Nanobody variants against RsmD

The target is the 16S rRNA (guanine(966)-N(2))-methyltransferase RsmD from Actinomycetota, or possibly one domain of it.

Target sequence: MRIIAGSARGRPVAVPGSGVRPTADRVRESLFSILETYVEDWEQERVLDVYAGSGALGLEARSRGAGSAVFVESDRRTAAVLESNCASLDLQGEVLRMPAGRLGRPSAPATLVFLDPPYALADSEVSEVLARLVHQGWLERGSLVVLERGSGDWHWPDGFSELSDRRYGATRVRIATFRPEGGSMATGDREGT

Starting nanobody, numbered sequentially along the chain: DVQLQASGGGSVQAGGSLRLSCVASQNIEDFYYMGWYRQVPGSQRERVALIRDRRIRYAGSVEGRFTISRDNAKNSIYLQMNNLKPEDSAVYYCRAIGSGPYWGQGTQVTVSS

Structure prediction before any mutation:
């Protein structure tokens, strides 16, 4: 597996020995080609790579100029491979070794989120992770969420609008934007005017 | 089916101003972003200005001279072009990104020295 574009183009990404299914180079190439239509300036993107694995998605975004990346990976050996990939590619990123469901509050919201959960994980559990990301402040209005699933009847929760839905053999990649309805805030209740 | 109709092109002397308009057939708040692109014959379309929620971006060659704006009530975006230069001559296209990319018809801008 190799970085496709950017500062680390052509450099290898090490894949953990077992239990991790890497996204094919062709699928990543197509996904990032689609993302180029939505991302106007990579330097403005703050990436969250949930179920990061080798980090291929988040590292590709970093290579293309994303301003930051946070990787979530619960498996110790997989996380060690991910850290080694960050170092060997000279692409800085924060690795959080924990389950996606335990993710805490960020220092700043993410603008681009990759979700590549195990295909065996139920859609309801993926929805719970998305709800947690919203609740913990990981998403802002306009954040992009990329979901990689097998087949199935995925439905975005309230507050998400689908932008893209592409199929690559047994892999299906969907992109949505977070735009919660009723963006009004409580106003004036503490200001006295 | 989304339709974008761009207008406001024309001929102007260098240093002059023009304002382009783009009217969408649907609520523009439903798009991820909208923007303006331009194309000189024989070249690829280049990005001029984008507006996404509260973020605006300009190409370096037009920053400080062009202003993109949005009027949700009229389902429209605009490009105010000031201090026009001959190199700004091109066909200008409105673009919207939602469930797919949408392009408007071009409007010609010609700046004479």
């Amino acid at each position: 597996m190799r970085i496709i574009a950017g500062s680390a183009r052509g450099r290898p990404v090490a894949v953990p020995g077992s239990g991790v299914r890497p996204t094919a180079d062709r699928v990543r190439e197509s996904l990032f080609s689609i993302l180029e239509t939505y991302v106007e300036d990579w330097e403005q993107e703050r990436v969250l790579d949930v179920y990061a694995g080798s980090g291929a998605l988040g590292l590709e975004a970093r290579s293309r100029g994303a301003g930051s990346a946070v990787f979530v990976e619960s498996d110790r050996r997989t996380a060690a491979v991910l850290e080694s990939n960050c170092a060997s590619l000279d692409l800085q990123g924060e690795v959080l070794r924990m389950p996606a469901g335990r993710l805490g509050r960020p220092s700043a919201p993410a603008t681009l989120v990759f979700l590549d959960p195990p295909y065996a994980l139920a859609d309801s559990e993926v929805s719970e992770v998305l709800a947690r990301l919203v609740h913990q402040g990981w998403l802002e209005r306009g954040s992009l969420v990329v979901l990689e699933r097998g087949s199935g009847d995925w439905h975005w929760p309230d507050g998400f609008s689908e932008l893209s839905d592409r199929r690559y053999g047994a892999t299906r990649v969907r992109i949505a934007t977070f735009r919660p309805e009723g963006g009004s805030m409580a106003t004036g209740d503490r200001e006295g005017t | 089916d989304v339709q974008l109709q761009a207008s406001g092109g024309g001929s102007v002397q260098a240093g002059g101003s023009l304002r382009l308009s783009c009217v969408a057939s649907q609520n523009i708040e439903d798009f991820y972003y909208m923007g303006w692109y331009r194309q000189v014959p024989g070249s690829q379309r280049e990005r001029v200005a984008l507006i996404r929620d509260r973020r605006i971006r300009y190409a370096g060659s037009v920053e400080g001279r062009f202003t993109i704006s949005r009027d949700n009530a009229k389902n429209s975006i605009y490009l105010q072009m000031n201090n026009l230069k001959p190199e700004d001559s091109a066909v200008y296209y409105c673009r919207a990104i939602g469930s797919g990319p949408y392009w408007g018809q071009g409007t010609q801008v010609t700046v004479s020295s």

All structures and changes in binding here are computed, not measured.

Variant 1 makes D53Y in the binder's CDR2 and I97E, G98V and S99M in CDR3. D53 rests against target R141 and I97 against target Y38, while G98 and S99 only graze target Y38 and L163. The result is a large predicted loss, with no reliable pose. Removing an acid beside an arginine and adding one against an aromatic ring are both plausible costs. The starting sequence remains the working design.

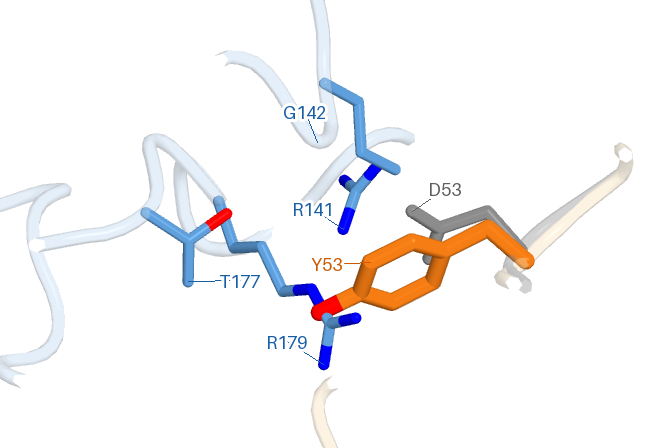
D53Y, laid onto the earlier pose, near target R141, G142 and R179, with the old side chain gray, the new one orange and target residues blue. In every panel, a dashed line is a polar contact in that particular model; the discussion ignores those that don't recur across predictions.

Variant 2 pairs Y33K in CDR1 with G100Y in CDR3. Y33 lies against target Y38 and hydrogen-bonds to the backbone of target T37; G100 has no stable contact. The pair is expected to hurt. The binder cannot be placed with confidence, so lost aromatic packing and added bulk in CDR3 are only candidate explanations. Neither substitution is kept.

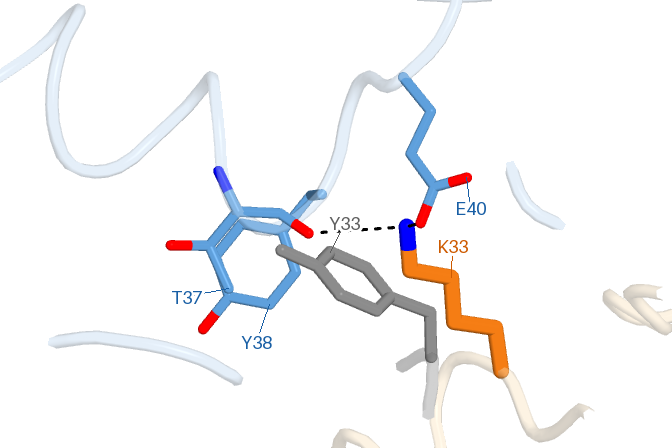
Y33K with target T37, Y38 and E40.

Variant 3 combines Y33N with S99Y, changing the tyrosine that meets target T37 and Y38 and the serine that grazes target Y38 and L163. It is predicted to bind much better and becomes the working design. The pose shifts: N33 hydrogen-bonds to the backbone of target Y38, and Y99 lies along target E162, L163, S164 and R190, with a backbone hydrogen bond to A186. Binder D30 also bonds to that alanine, though binder F31 loses its bond to target R179. The broader footprint probably helps, but the two substitutions share the credit.

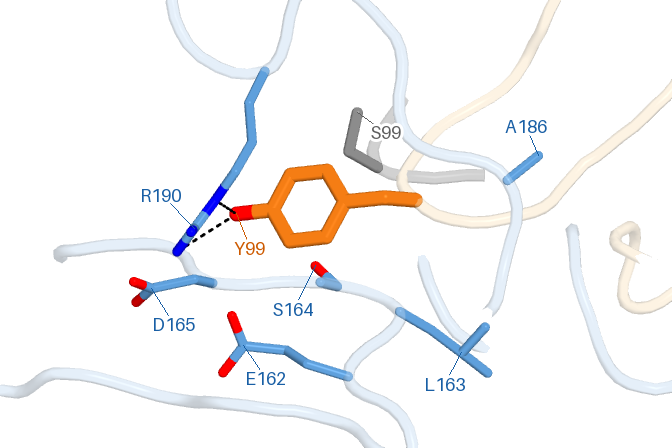
S99Y with target E162, L163, S164, A186 and R190.

Variant 4 makes E29Q, F31M and Y32D in CDR1, plus G100R. The E29 backbone bonds to target R179, F31 touches target A186, and G100 brushes target Y38 and L163. Y32 nestles among target Y38, G142, L144, L163 and T177, hydrogen-bonding to the G142 backbone. The modelled interface deteriorates sharply, leaving no dependable pose. An aspartate in that largely nonpolar pocket is the likeliest culprit. The set is dropped.

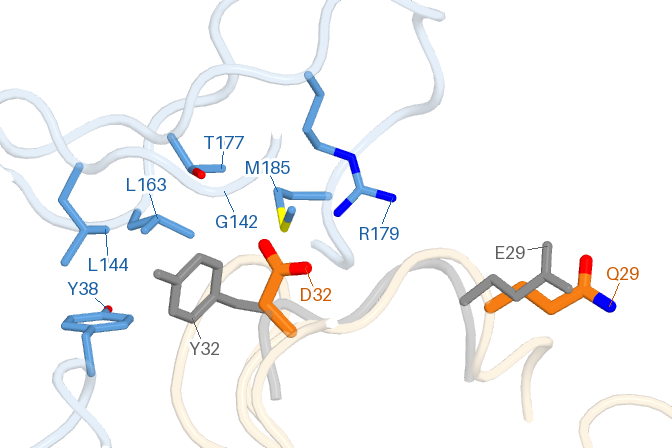
Y32D and E29Q, laid onto the earlier pose, with target Y38, G142, L144, L163 and R179.

Variant 5 tries E29S and N33I. Binder E29 holds target R179 through its backbone, and N33 bonds to the backbone of target Y38. The combination is computed to be strongly unfavorable and is discarded. Isoleucine cannot make asparagine's side-chain hydrogen bonds, but without a trustworthy pose the cause stays open.

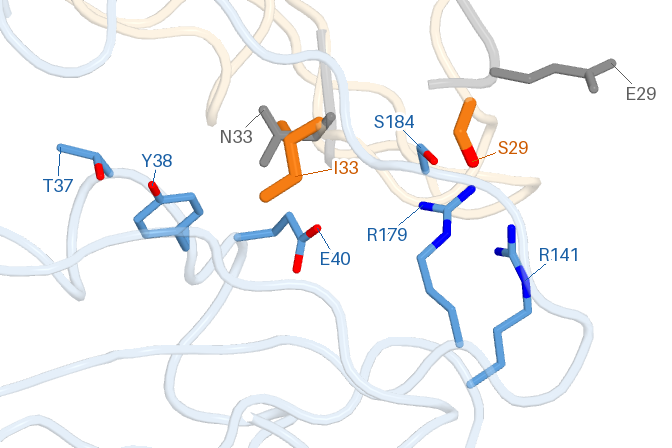
N33I and E29S, laid onto the earlier pose, with target T37, Y38, E40 and R179.

Variant 6 introduces F31V and R52S. F31 sits against target A186, and R52, in CDR2, forms a salt bridge with target E40. A large predicted loss follows, and no pose is convincing. Both side chains shrink, and serine cannot pair with an acid as arginine does, which may account for it. The working design is unchanged.

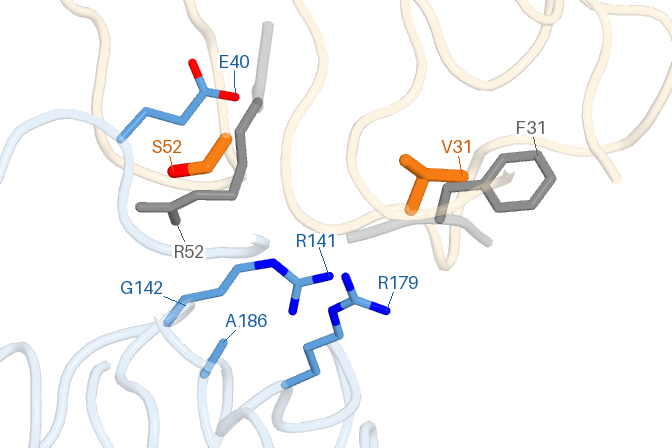
R52S and F31V with target E40, R141 and A186.

Variant 7 makes N33Y and Y102E. N33 bonds to the backbone of target Y38, while Y102, in CDR3, rests on target G188 and bonds to its backbone. This variant is predicted to bind much worse, lacks a reliable pose and is set aside. Tyrosine at 33 was compatible with the starting pose, so it may fit the shifted one poorly, or the loss of Y102 may matter.

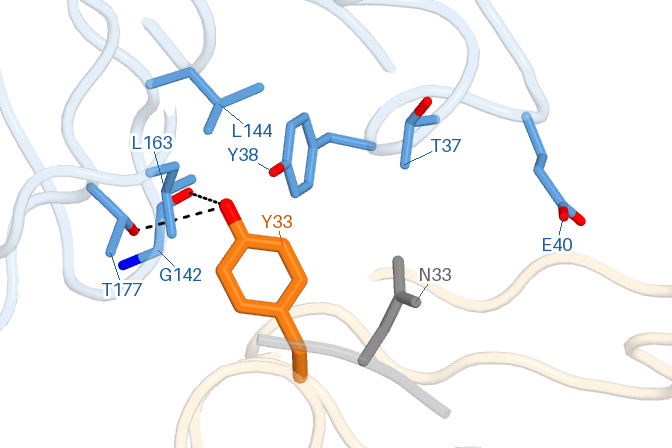
N33Y with target T37, Y38 and E40.

Variant 8 brings together N33I, R52K, I56L and I97V. N33 bonds to the target Y38 backbone, R52 pairs with target E40, I56 has no lasting contact, and I97 touches target T37 and Y38. The modelled interface improves, and all four are carried forward. I33 now leans on target Y38 and E40, while K52 bonds to the Y38 backbone and forms a salt bridge with target E45. V97 retains its predecessor's contacts, and L56 makes none. Target E40 gains bonds to binder Y37 and R47. Lysine may supply the hydrogen bond that position 33 gives up, which could explain why N33I fares differently here than in variant 5.

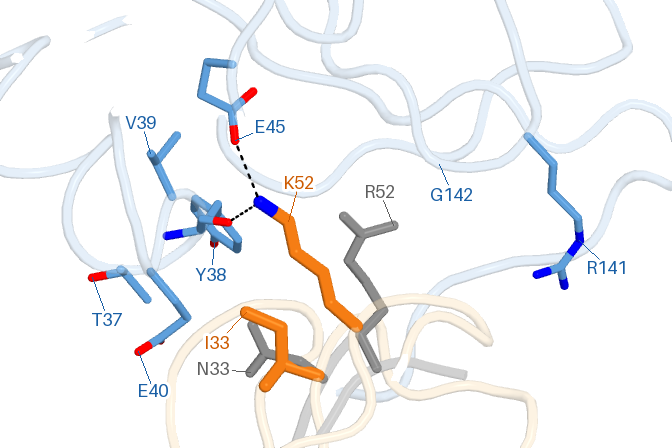
R52K and N33I with target Y38, E40 and E45.

Variant 9 comprises Y32F, R54G, R55K and Y99R. Y32 fills its pocket and bonds to target G142. In CDR2, R54 pairs with target E181 but lies close to the like-charged R141, and R55 pairs with target E140. Y99 spans target E162 to D165 and reaches A186, T187 and T193. The set is expected to hurt badly and is not kept. F32 loses the G142 bond and the L163 contact, G54 loses its contacts, and R99 has only a backbone bond to target Y38. Since K55 preserves its salt bridge, the other three are likelier causes.

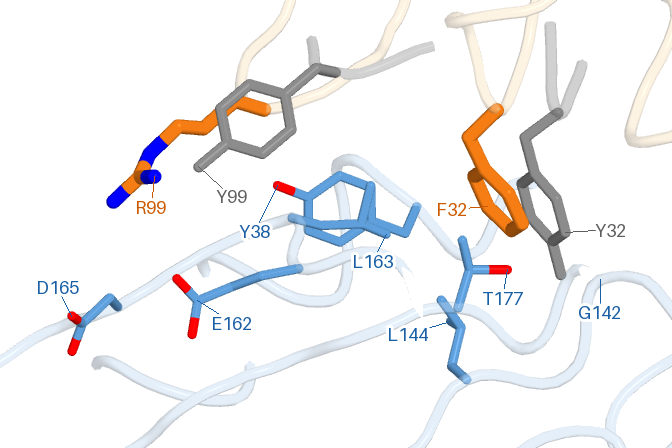
Y99R and Y32F with target Y38, G142, L144, E162 and L163.

Variant 10 tests Q26L in CDR1 with G98F. Q26 bonds to the backbone of target T187, and G98 lightly touches target Y38, L163, M185 and A186. The outcome is a predicted loss, so the working design stands. Neither new residue finds a stable contact, and binder D30 and F31 let go of target A186. CDR1's weakened hold on this target loop is a plausible cause.

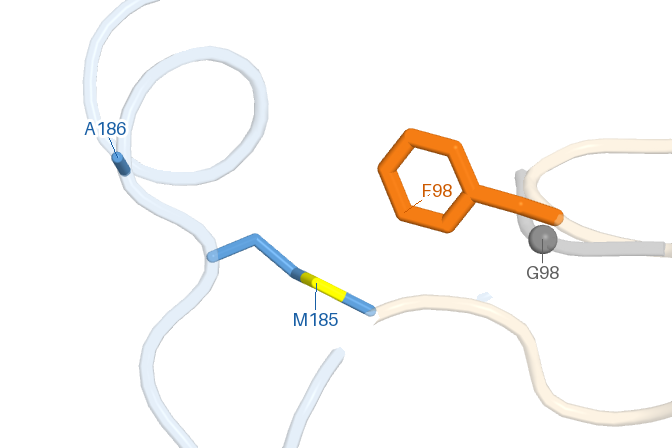
G98F with target M185 and A186.

Variant 11 makes D30T and P101Q. D30 rests on target A186 with a backbone-to-backbone hydrogen bond, and P101, in CDR3, touches target T37. Predicted binding is essentially unchanged, and the variant is not adopted. In a shifted pose, T30 merely grazes target R179, Q101 has no stable partner, and the binder's Q26, F31 and Y37 lose contacts. A new backbone bond from binder G98 to target Y38 may partly compensate.

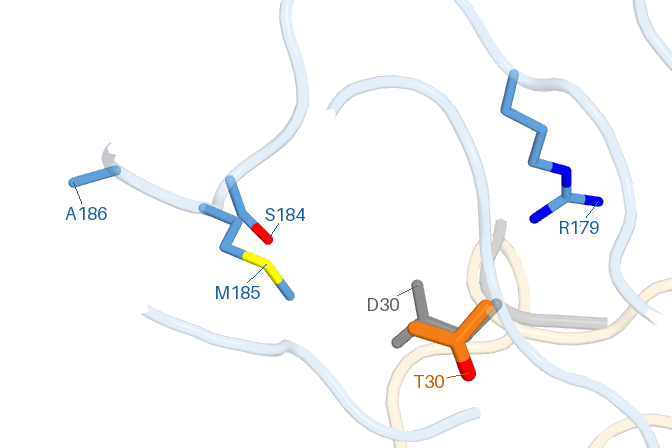
D30T with target R179, M185 and A186.

Variant 12 pairs D53E with P101D. D53 now forms salt bridges with target R141 and R179 and bonds to the target G142 backbone; P101 touches target T37. The pair is computed to be favorable and enters the working design. E53 keeps both salt bridges and rests on G142 without the hydrogen bond, D101 still touches T37, and binder G98 gains a backbone bond to target Y38. Binder R47 and R55 lose their salt bridges, so the contacts do not clearly explain the gain. The longer acid may reach the two arginines more comfortably.

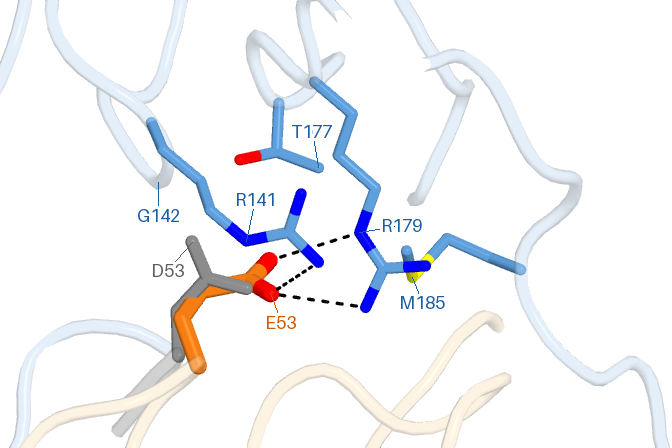
D53E with target R141, G142 and R179.

Variant 13 makes Y32F, R57G, G98V and G100W. Y32 occupies its pocket, R57 in CDR2 touches target Q44, G98 bonds to target Y38, and G100 brushes target A186. The modelled interface deteriorates greatly, and none is retained. The pose shifts, F32 loses target Y38 and the G142 bond, G57 only grazes target E40, and V98 and W100 make no stable contact. Both variants with Y32F fare poorly, suggesting that the hydroxyl matters, though neither isolates it.

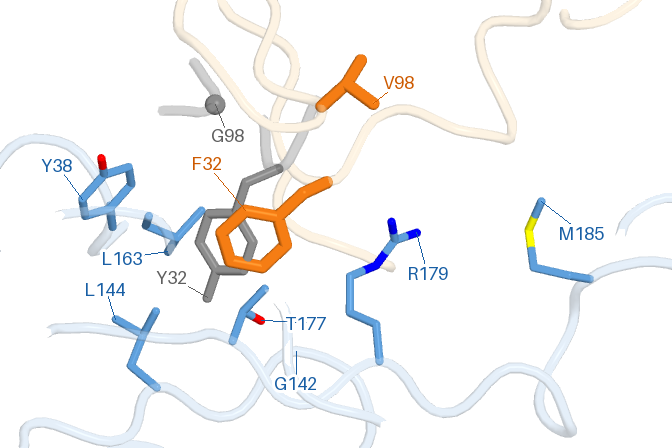
Y32F and G98V with target Y38, G142, L144 and L163.

Variant 14 combines E29D, R54D, L56I and Y99T. E29 bonds to target R179, R54 lies by target R141 and pairs with E181, L56 has no contact, and Y99 covers target E162 to S164, A186 and T187. The computed effect is about neutral, and the working design stays. D29 preserves the backbone bond, D54 only brushes R141, I56 remains unengaged, and T99 touches just L163. Binder R55 gains a bond to the R141 backbone. Relief of repulsion at 54 may offset lost contacts, or much of the Y99 footprint may be dispensable.

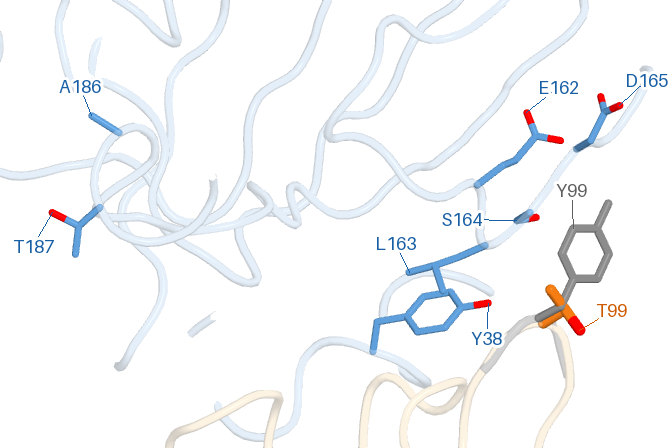
Y99T with target E162, L163, S164 and A186.

Variant 15 tries Y32M and R57K, replacing the pocket tyrosine bonded to target G142 and the arginine against target Q44. It is predicted to bind far worse, yields no credible pose and is dropped. Methionine offers neither ring nor hydroxyl, which seems the larger disturbance, although the lysine may contribute.

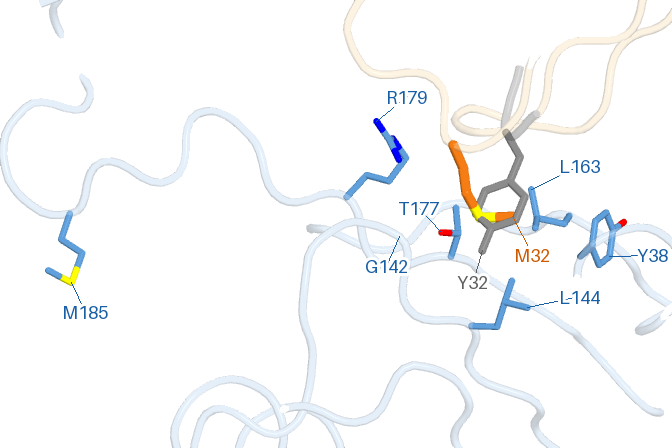
Y32M with target Y38, G142, L144, L163 and T177.

Variant 16 makes G98L and Y99G. The G98 backbone bonds to target Y38, and Y99 lies along target E162 to S164 and reaches A186 and T187. These substitutions are expected to hurt and are not kept. The pose shifts; L98 retains the backbone bond, but G99 only skims target Y38 and L163. Threonine at 99 still rested on L163, so losing that contact may be costly.

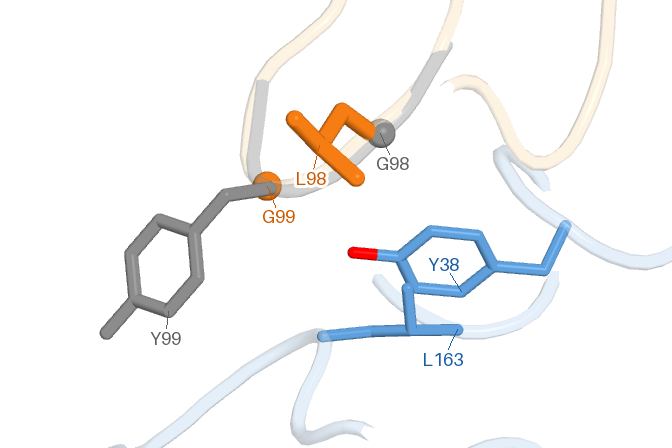
Y99G and G98L with target Y38 and L163, the old binder laid onto the new pose.

Variant 17 pairs R57L with R95Y in CDR3. R57 touches target Q44, and R95 only grazes target T37. The prediction is a large loss, leaving the working design as it is. L57 rests on target E40 instead, Y95 still grazes T37, and binder G98 loses its bond to target Y38. These modest changes hardly explain the size of the loss; removing two positive charges near an acidic surface may contribute.

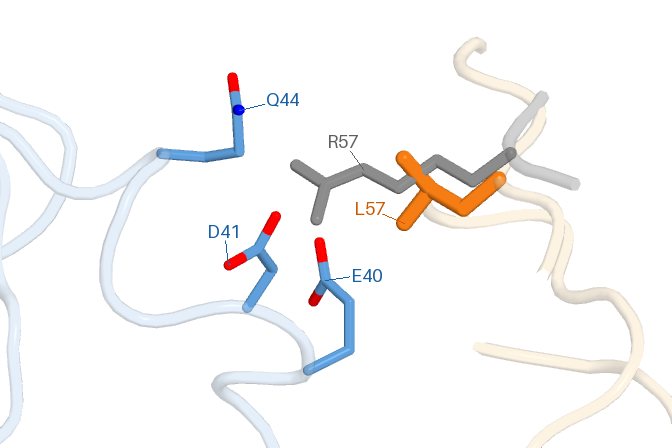
R57L with target E40, D41 and Q44.

Variant 18 makes E29D, G98Y and D101T, plus L50H in CDR2. Binder E29 bonds to target R179, G98 bonds to Y38, D101 touches T37, and L50 touches E40. The set is computed to be unfavorable and is not adopted. In a shifted pose, D29 keeps its bond, H50 hydrogen-bonds to target E40, and binder R47 pairs with target E40 and D41. However, Y98 loses the Y38 bond and T101 only brushes T37, so a loosened CDR3 may outweigh the added polar contacts.

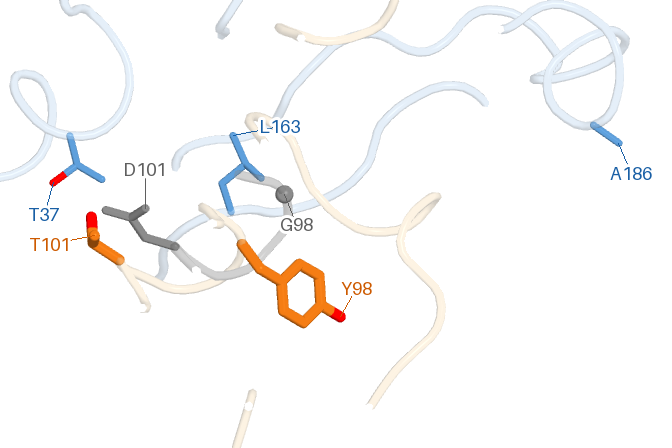
G98Y and D101T with target T37, L163 and A186.

The best design overall is variant 12, which carries Y33I, R52K, D53E, I56L, I97V, S99Y and P101D relative to the start. It is predicted to bind much better, with a confidently modelled interface.

Final sequence: DVQLQASGGGSVQAGGSLRLSCVASQNIEDFYIMGWYRQVPGSQRERVALIKERRLRYAGSVEGRFTISRDNAKNSIYLQMNNLKPEDSAVYYCRAVGYGDYWGQGTQVTVSS

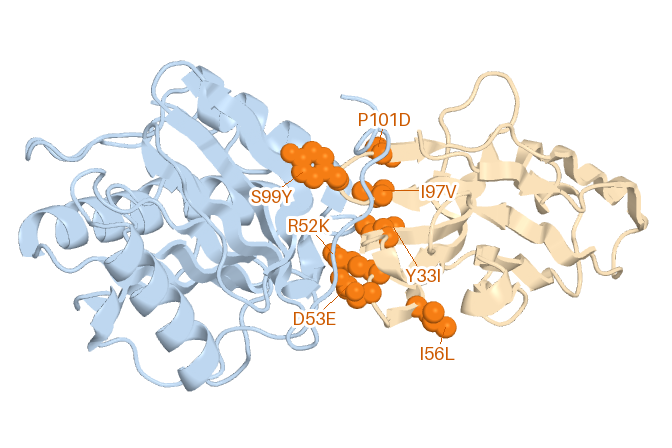
The whole final complex, with the target pale blue, the binder pale orange and side chains that differ from the start as orange spheres.

The predictions favor a tyrosine at binder position 32, filling the pocket of target Y38, G142, L144, L163 and T177 and bonding to the G142 backbone. Around target Y38 they favor nonpolar I33 and V97, together with K52, which bonds to the Y38 backbone and pairs with target E45. Position 53 suits an acid between target R141 and R179. Position 99 suits a side chain that rests on target L163, whether tyrosine or, in one combination, threonine. Backbone bonds from binder 29, 30 and 98 to target R179, A186 and Y38, respectively, round out the interface.

The predictions argue against replacing binder Y32 or R57, enlarging G98 or G100, or putting arginine or glycine at 99. Every variant doing so is predicted to bind worse, but each carries other substitutions too, so these preferences are inferred from combinations.